The target, an SCP2 domain-containing protein from Actinomycetota (possibly one domain of it): MNDTRTIQFRVVMAKNDERVDGPDDADTVATIAKADAAMDPTVAFMRGKLKITGPTGPLFDALSSGRAAEVIARLLAG

The starting binder, a nanobody: EVQLQASGGGFVQPGGSLRLSCAASGATSNLVIPGWFRQAPGKEREFVSAILVYRTNKHYYADSVKGRFTISRDNSKNTVYLQMNSLRAEDTATYYCAWGRLGSDGNLYDYWGQGTQVTVSS

The two are predicted to dock like this:
């Protein structure tokens, strides 16, 4: 264990087809559909399109640093 | 529990300004994303603006309001504001405030205020 909580991002490209970044044992998992993935992820989260399980802290860290936008854009591009 | 009170709506002519307020009371220590949403009759509720106040103070706006609306907050009163300038007829809606909380499991906004009506008409 380290002092930093972890986050995994998932972009759902199609039914049973997800692109994933981050550890499978992450504290927080953030999931967004392909159709919403070009949206600013903070806005997507506020609109209920970026859905999470686990604590919100790791997501808020990733949103505030810009990492969430970077990761989701990379996953969308493939 | 948390209670939210939104106020400051009214009637205004196009080009006018209004300032909305949202005061949070109760168990407020874990609230980290104040936000504003609006809903016009027959339309879905849409995002207007929010502040991410967790380890940062980043402000977010819907494209339709950028440059015209400003979100701010007063930490000592647990109050968030929406300054609305250059109002247009399409800004007519019931405006709702909401707060997200630190440590929520899957829920973005658990706490919603009653709406305040903004009507922009000549």

The site combines a helical, hydrophobic patch around target F45, M46 and F60 with a polar rim, including target D61 and the stretch around target T56. The nanobody covers it with all three CDR loops and part of its framework. Numbering is sequential along each chain, and residues are the binder's unless marked as the target's. All structures and binding effects here are computed, and none has been tested experimentally.

## Variant 1

Problem: What do Y54R, R55W and G103Y do to the starting design, our first reference?

Solution: The variant ranks lower. In the reference, Y54 lies against target F60 and D61, R55 forms a salt bridge with that aspartate, and the G103 backbone hydrogen-bonds to target T56. Disturbing these may be costly, but the variant has no reliable pose to show it.

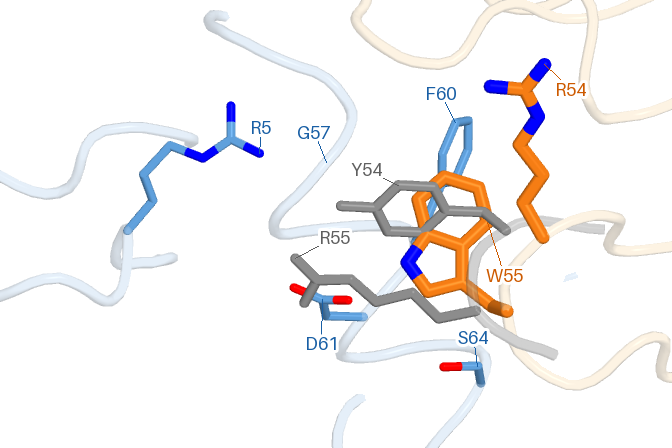
R55W and Y54R overlaid on the reference pose near target F60 and D61, with old side chains gray, new ones orange and target residues blue. Throughout, dashed lines are the polar contacts of just the one model drawn; the text counts only contacts that most of the models share.

## Variant 2

Problem: How do T56Y and G106W fare?

Solution: The predicted effect is negative. Originally, binder T56 rests on target S64, while G106 grazes target I52 and G54. Large rings may not fit, although the new placement is uncertain.

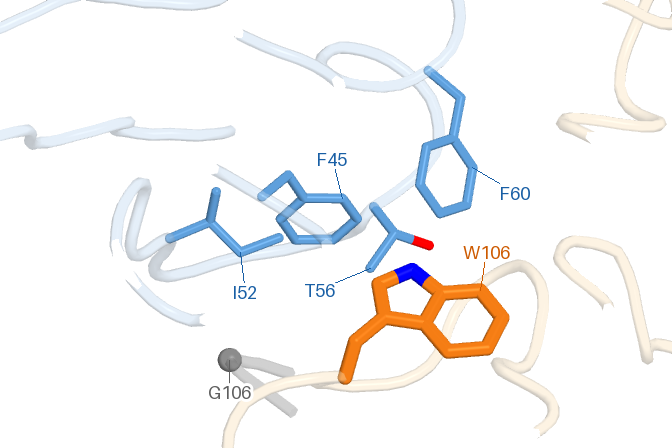
G106W overlaid on the reference pose near target F45, I52, T56 and F60.

## Variant 3

Problem: What follows from R55D, K58Y, G103S and D105N?

Solution: This combination ranks far lower. R55D puts an acid where a positive charge paired with target D61, suggesting repulsion. G103 and D105 also supplied hydrogen bonds, whereas K58 had no stable contact. Without a dependable pose, the cause stays unresolved.

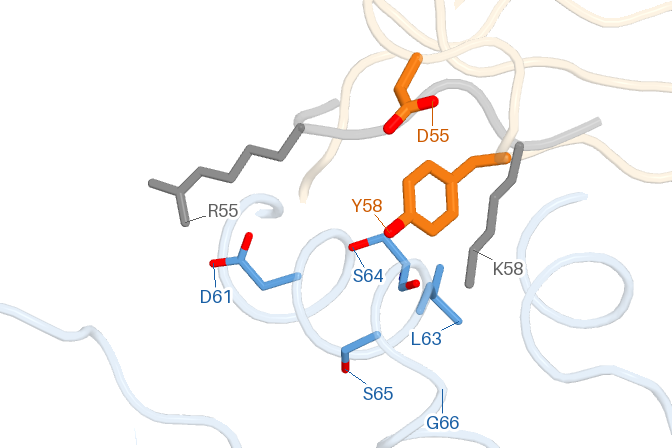
K58Y and R55D overlaid on the reference pose near target D61, L63 and S64.

## Variant 4

Problem: Do Y54W, L102F, G103S and S104T change the ranking?

Solution: It is essentially unchanged, and the reference stays. W54 still covers target F60 and adds a hydrogen bond to target D61. F102 reaches target T56, S103 adds a backbone bond there, and T104 remains peripheral. Binder T56 leaves target S64, perhaps offsetting these gains.

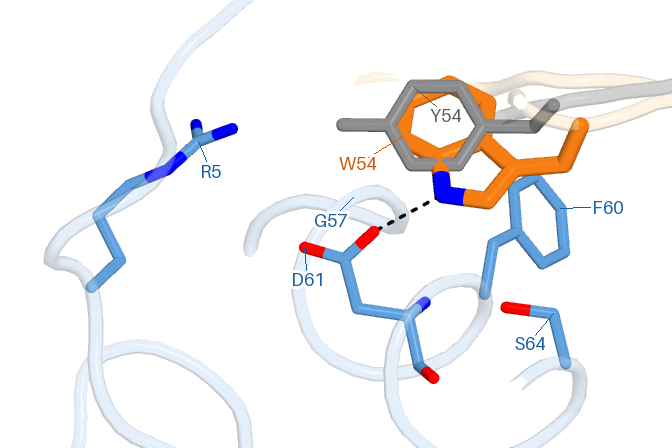
Y54W beside target G57, F60 and D61.

## Variant 5

Problem: What is the effect of I33L, S104V and L108S?

Solution: The variant ranks higher and becomes the reference. Where I33 met only target M46, L33 reaches target T42, F45, M46 and F60, so leucine's branching may suit this patch better. V104 bonds through its backbone to target T56, as does R101. S108 gives up leucine's packing on target F45 and M46, a loss the combination apparently absorbs.

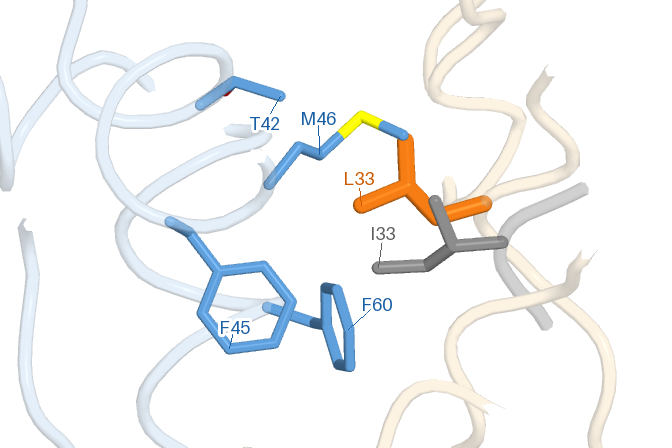
I33L among target T42, F45, M46 and F60.

## Variant 6

Problem: How does this reference respond to V32Y, R101I and D105I?

Solution: The predicted effect is strongly negative. Y32 only brushes target F60, which valine packed against, and I105 loses contact with target G54. Positions 101 and 104 both lose their backbone bonds to target T56. Replacing the charged residues may rearrange CDR3, and new contacts at G106 and S108 do not appear to compensate.

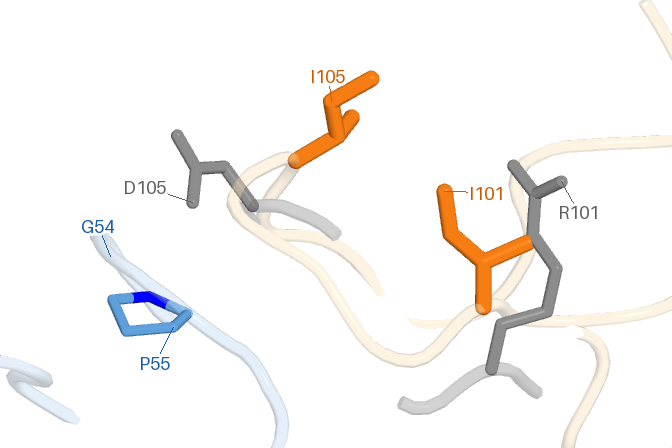
D105I and R101I with target G54 and P55.

## Variant 7

Problem: Where do R55Y and K58R place the design?

Solution: It ranks lower. Y55 trades the salt bridge to target D61 for a hydrogen bond and packing, while R58 gains a bond to the target L63 backbone. Lost charge pairing is a plausible cause, though V104 also loses its bonds to target T56 as G103 gains one.

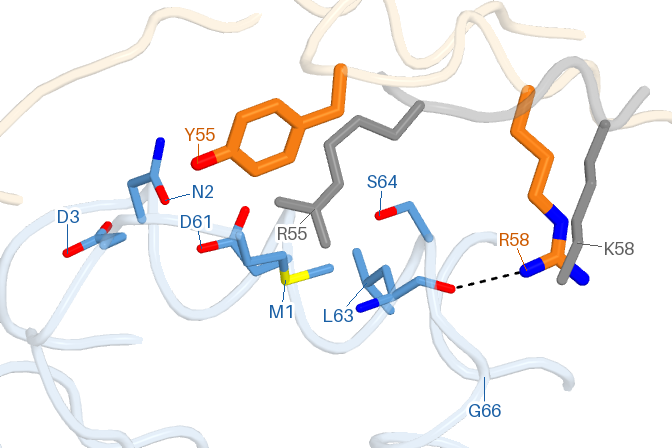
R55Y and K58R near target D61, L63 and S64.

## Variant 8

Problem: What happens with T56V, G100V, G106D and N107Y?

Solution: The design ranks far higher and becomes the reference. In a shifted pose, V100 packs against target F45 and F60, where glycine offered almost nothing, and V56 keeps the contact with target S64.

Position 106 exchanges a backbone bond to target G54 for bonds to target T56 and G57. Its new carboxylate forms a salt bridge with target R5, despite the like charge of target D3 nearby. Position 107 moves from target F45, K51 and I52 onto target G54 and P55. Both hydrophobic filling and charge pairing may contribute, but neither is tested alone.

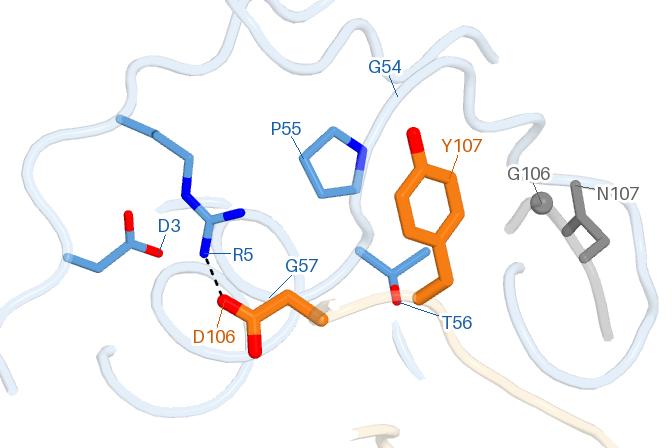
G106D and N107Y near target R5, G54, P55 and T56, with the old binder overlaid on the new pose.

## Variant 9

Problem: How do L33Y, D105E, D106N and S108T compare with this reference?

Solution: They rank far lower. No trustworthy pose emerges, but tyrosine may crowd the hydrophobic seat of L33, and neutral N106 cannot keep the salt bridge to target R5. The contact of S108 with target T56 is also at stake, whereas D105 was marginal.

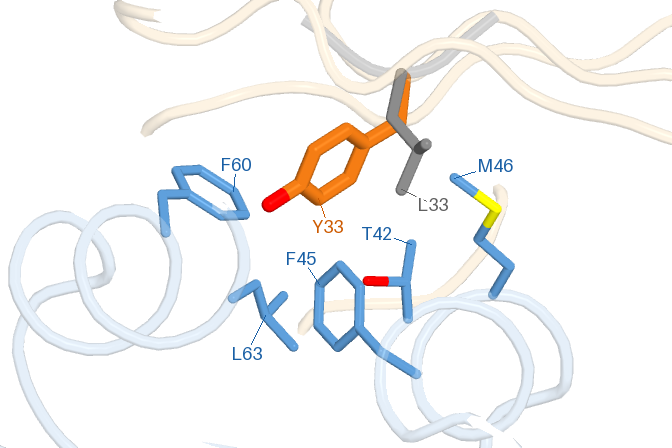
L33Y among target T42, F45, M46 and F60.

## Variant 10

Problem: What results from L33F, A50T, Y54F and V56A?

Solution: A large negative effect is predicted. F33 and T50 add bulk where their predecessors already touched target M46, F54 lacks a hydroxyl to offer target D61, and A56 has less reach toward target S64. These explanations are tentative because the variant cannot be placed reliably.

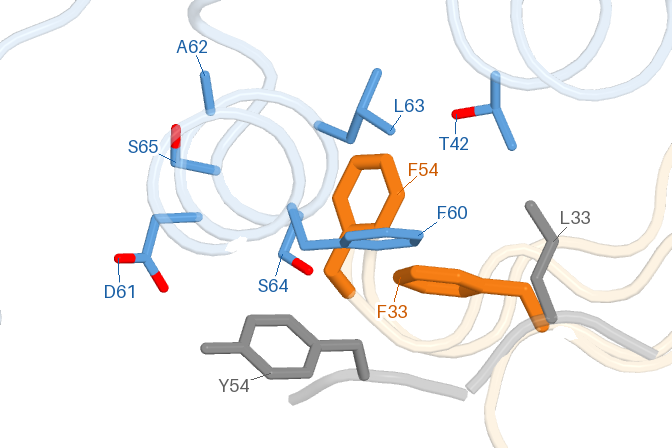
L33F and Y54F overlaid on the reference pose near target T42, F60 and D61.

## Variant 11

Problem: What do G35R, L52F and D106E bring?

Solution: The variant ranks far lower. R35 gains packing on target M46, F52 extends to target T42 and S64, and E106 retains the salt bridge to target R5. However, L33 loses target T42 and F60, and F37 loses target M46. The larger side chains may displace packing that already fitted well.

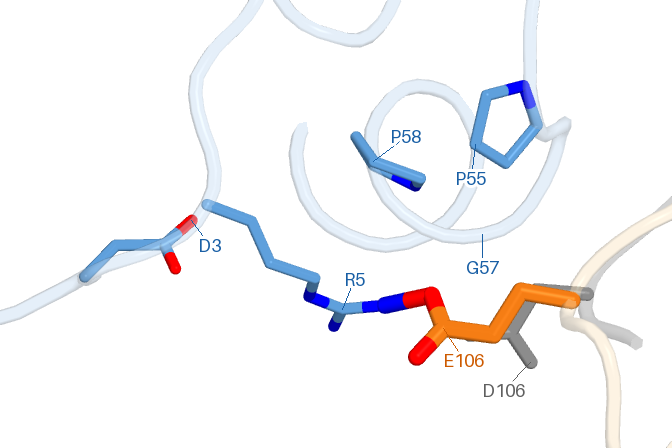
D106E near target D3, R5 and G57.

## Variant 12

Problem: How do A50L, L52I, Y54R and S108T fare together?

Solution: Their predicted effect is strongly negative. In the reference, A50 touches target M46, L52 and Y54 meet target F60, and S108 contacts target T56. Reshaping CDR2 and removing its aromatic ring may spoil that fit, though no convincing pose confirms this.

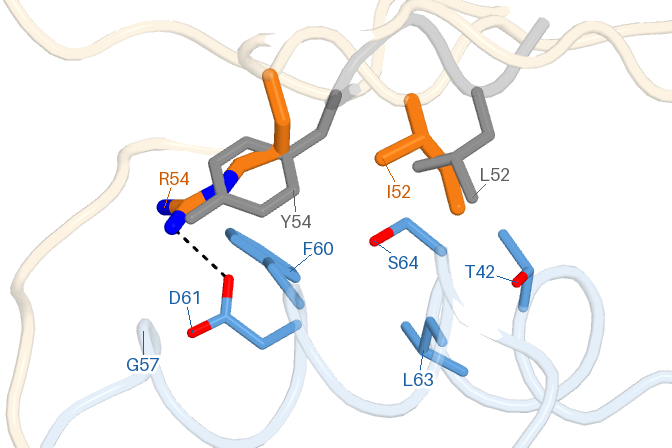
Y54R and L52I near target F60, D61 and L63.

## Variant 13

Problem: What is predicted for V56I, D105R and D106E?

Solution: The design ranks far lower. I56 still meets target S64, but neither R105 nor E106 holds a stable contact. The salt bridge and backbone bonds of D106 disappear, and Y107 leaves target G54 and P55. Since E106 keeps the bridge in variant 11, its length alone seems insufficient to explain this, and the neighbouring charge reversal may contribute.

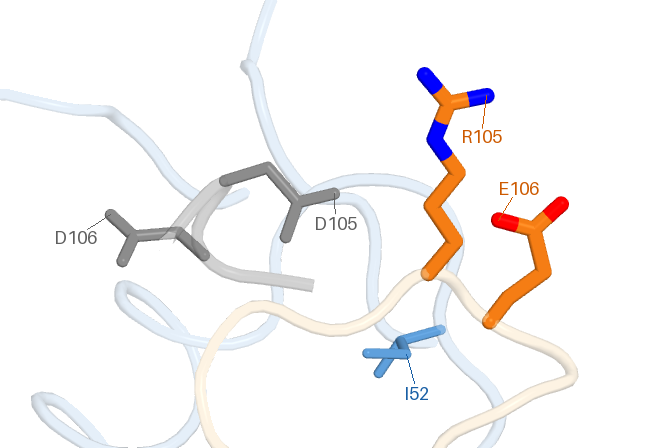
D106E and D105R with target I52, the old binder overlaid on the new pose.

## Variant 14

Problem: What comes of G35D, L52R and Y54D?

Solution: The predicted effect is large and negative. Charges replace the L52 and Y54 side chains covering target F60, and D54 could repel target D61. D35 adds another charge where glycine skimmed target M46. Burying these groups would probably be costly, but the pose is unresolved.

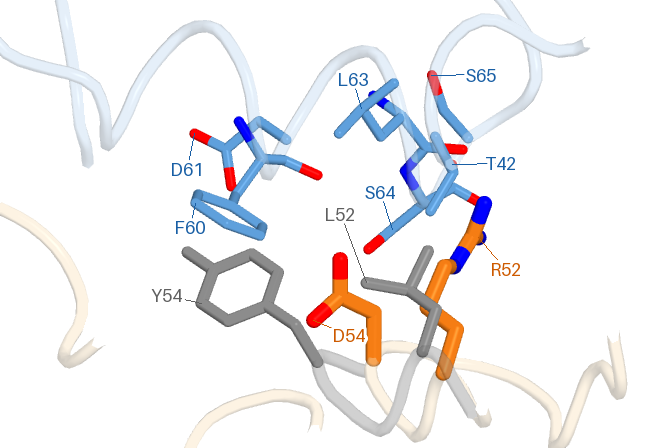
Y54D and L52R overlaid on the reference pose near target F60, D61 and L63.

## Variant 15

Problem: How does the design rank with Y54L and D105G?

Solution: It ranks far lower. L54 still touches target F60 and D61 but loses the hydrogen bonds to target D61 and S64. G105, like the aspartate, makes only glancing contact. The pose shifts and D106 loses its salt bridge to target R5. The missing tyrosine, a more flexible CDR3, or both could be responsible.

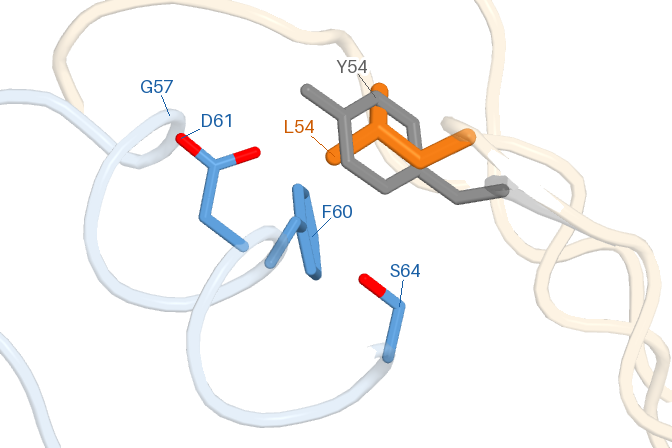
Y54L beside target F60, D61 and S64.

## Variant 16

Problem: What do P34A and V53L do?

Solution: The predicted effect is positive, and both substitutions are kept. Neither old residue held a stable contact; A34 now just grazes target M46, and L53 still has none. Elsewhere, L52 gains target T42 and S108 adds a hydrogen bond to target T56, while A50 and D106 lose some contact. The contacts give no clear explanation, so the effect may come through loop shape.

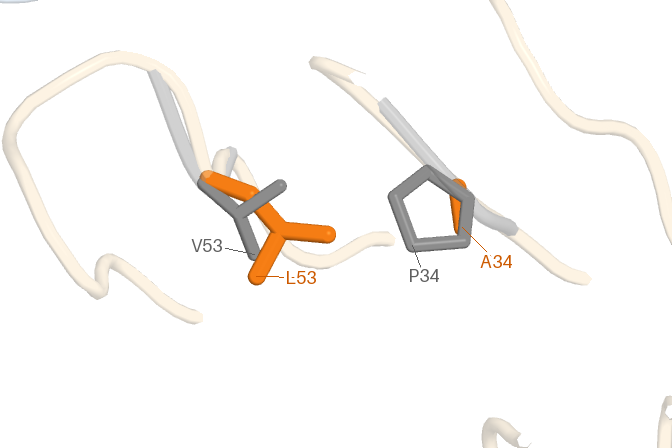
P34A and V53L, with no target residue close enough to draw.

## The resulting design

Variant 16 is the best overall and ranks far higher than the start, with a confidently predicted interface. It carries I33L, P34A, V53L, T56V, G100V, S104V, G106D, N107Y and L108S.

Its sequence: EVQLQASGGGFVQPGGSLRLSCAASGATSNLVLAGWFRQAPGKEREFVSAILLYRVNKHYYADSVKGRFTISRDNSKNTVYLQMNSLRAEDTATYYCAWVRLGVDDYSYDYWGQGTQVTVSS

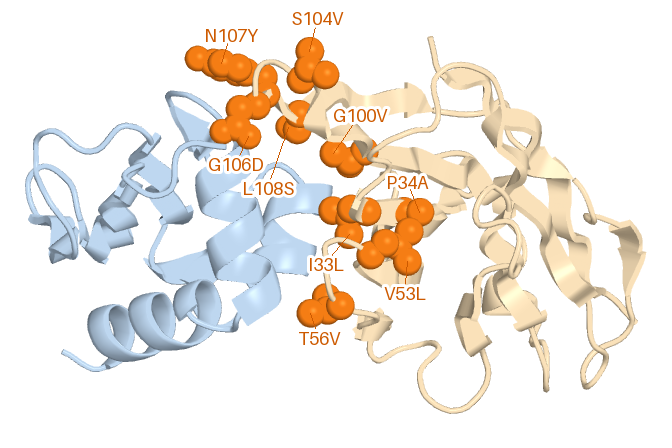
The final complex, with the target pale blue, the binder pale orange and side chains that differ from the start as orange spheres.

## What this target wants

The predictions favor moderately sized aliphatic side chains over target F45, M46, F60 and L63, supplied by V32, L33, L52 and V100 and flanked by framework F37, F47 and Y60. Near target D61, they favor a positive charge at binder position 55 and a hydrogen-bonding aromatic at 54, with tyrosine retained and tryptophan apparently tolerated. In CDR3, they favor D106 pairing with target R5 and bonding to the backbone of target T56 and G57, supported by Y107 and S108.

Combinations that put rings at binder position 33, add bulk at 35 or 50, charge 52 or 54, or replace D105 or D106 all rank lower and look best avoided. Because substitutions always come in groups, each single-position preference remains an inference.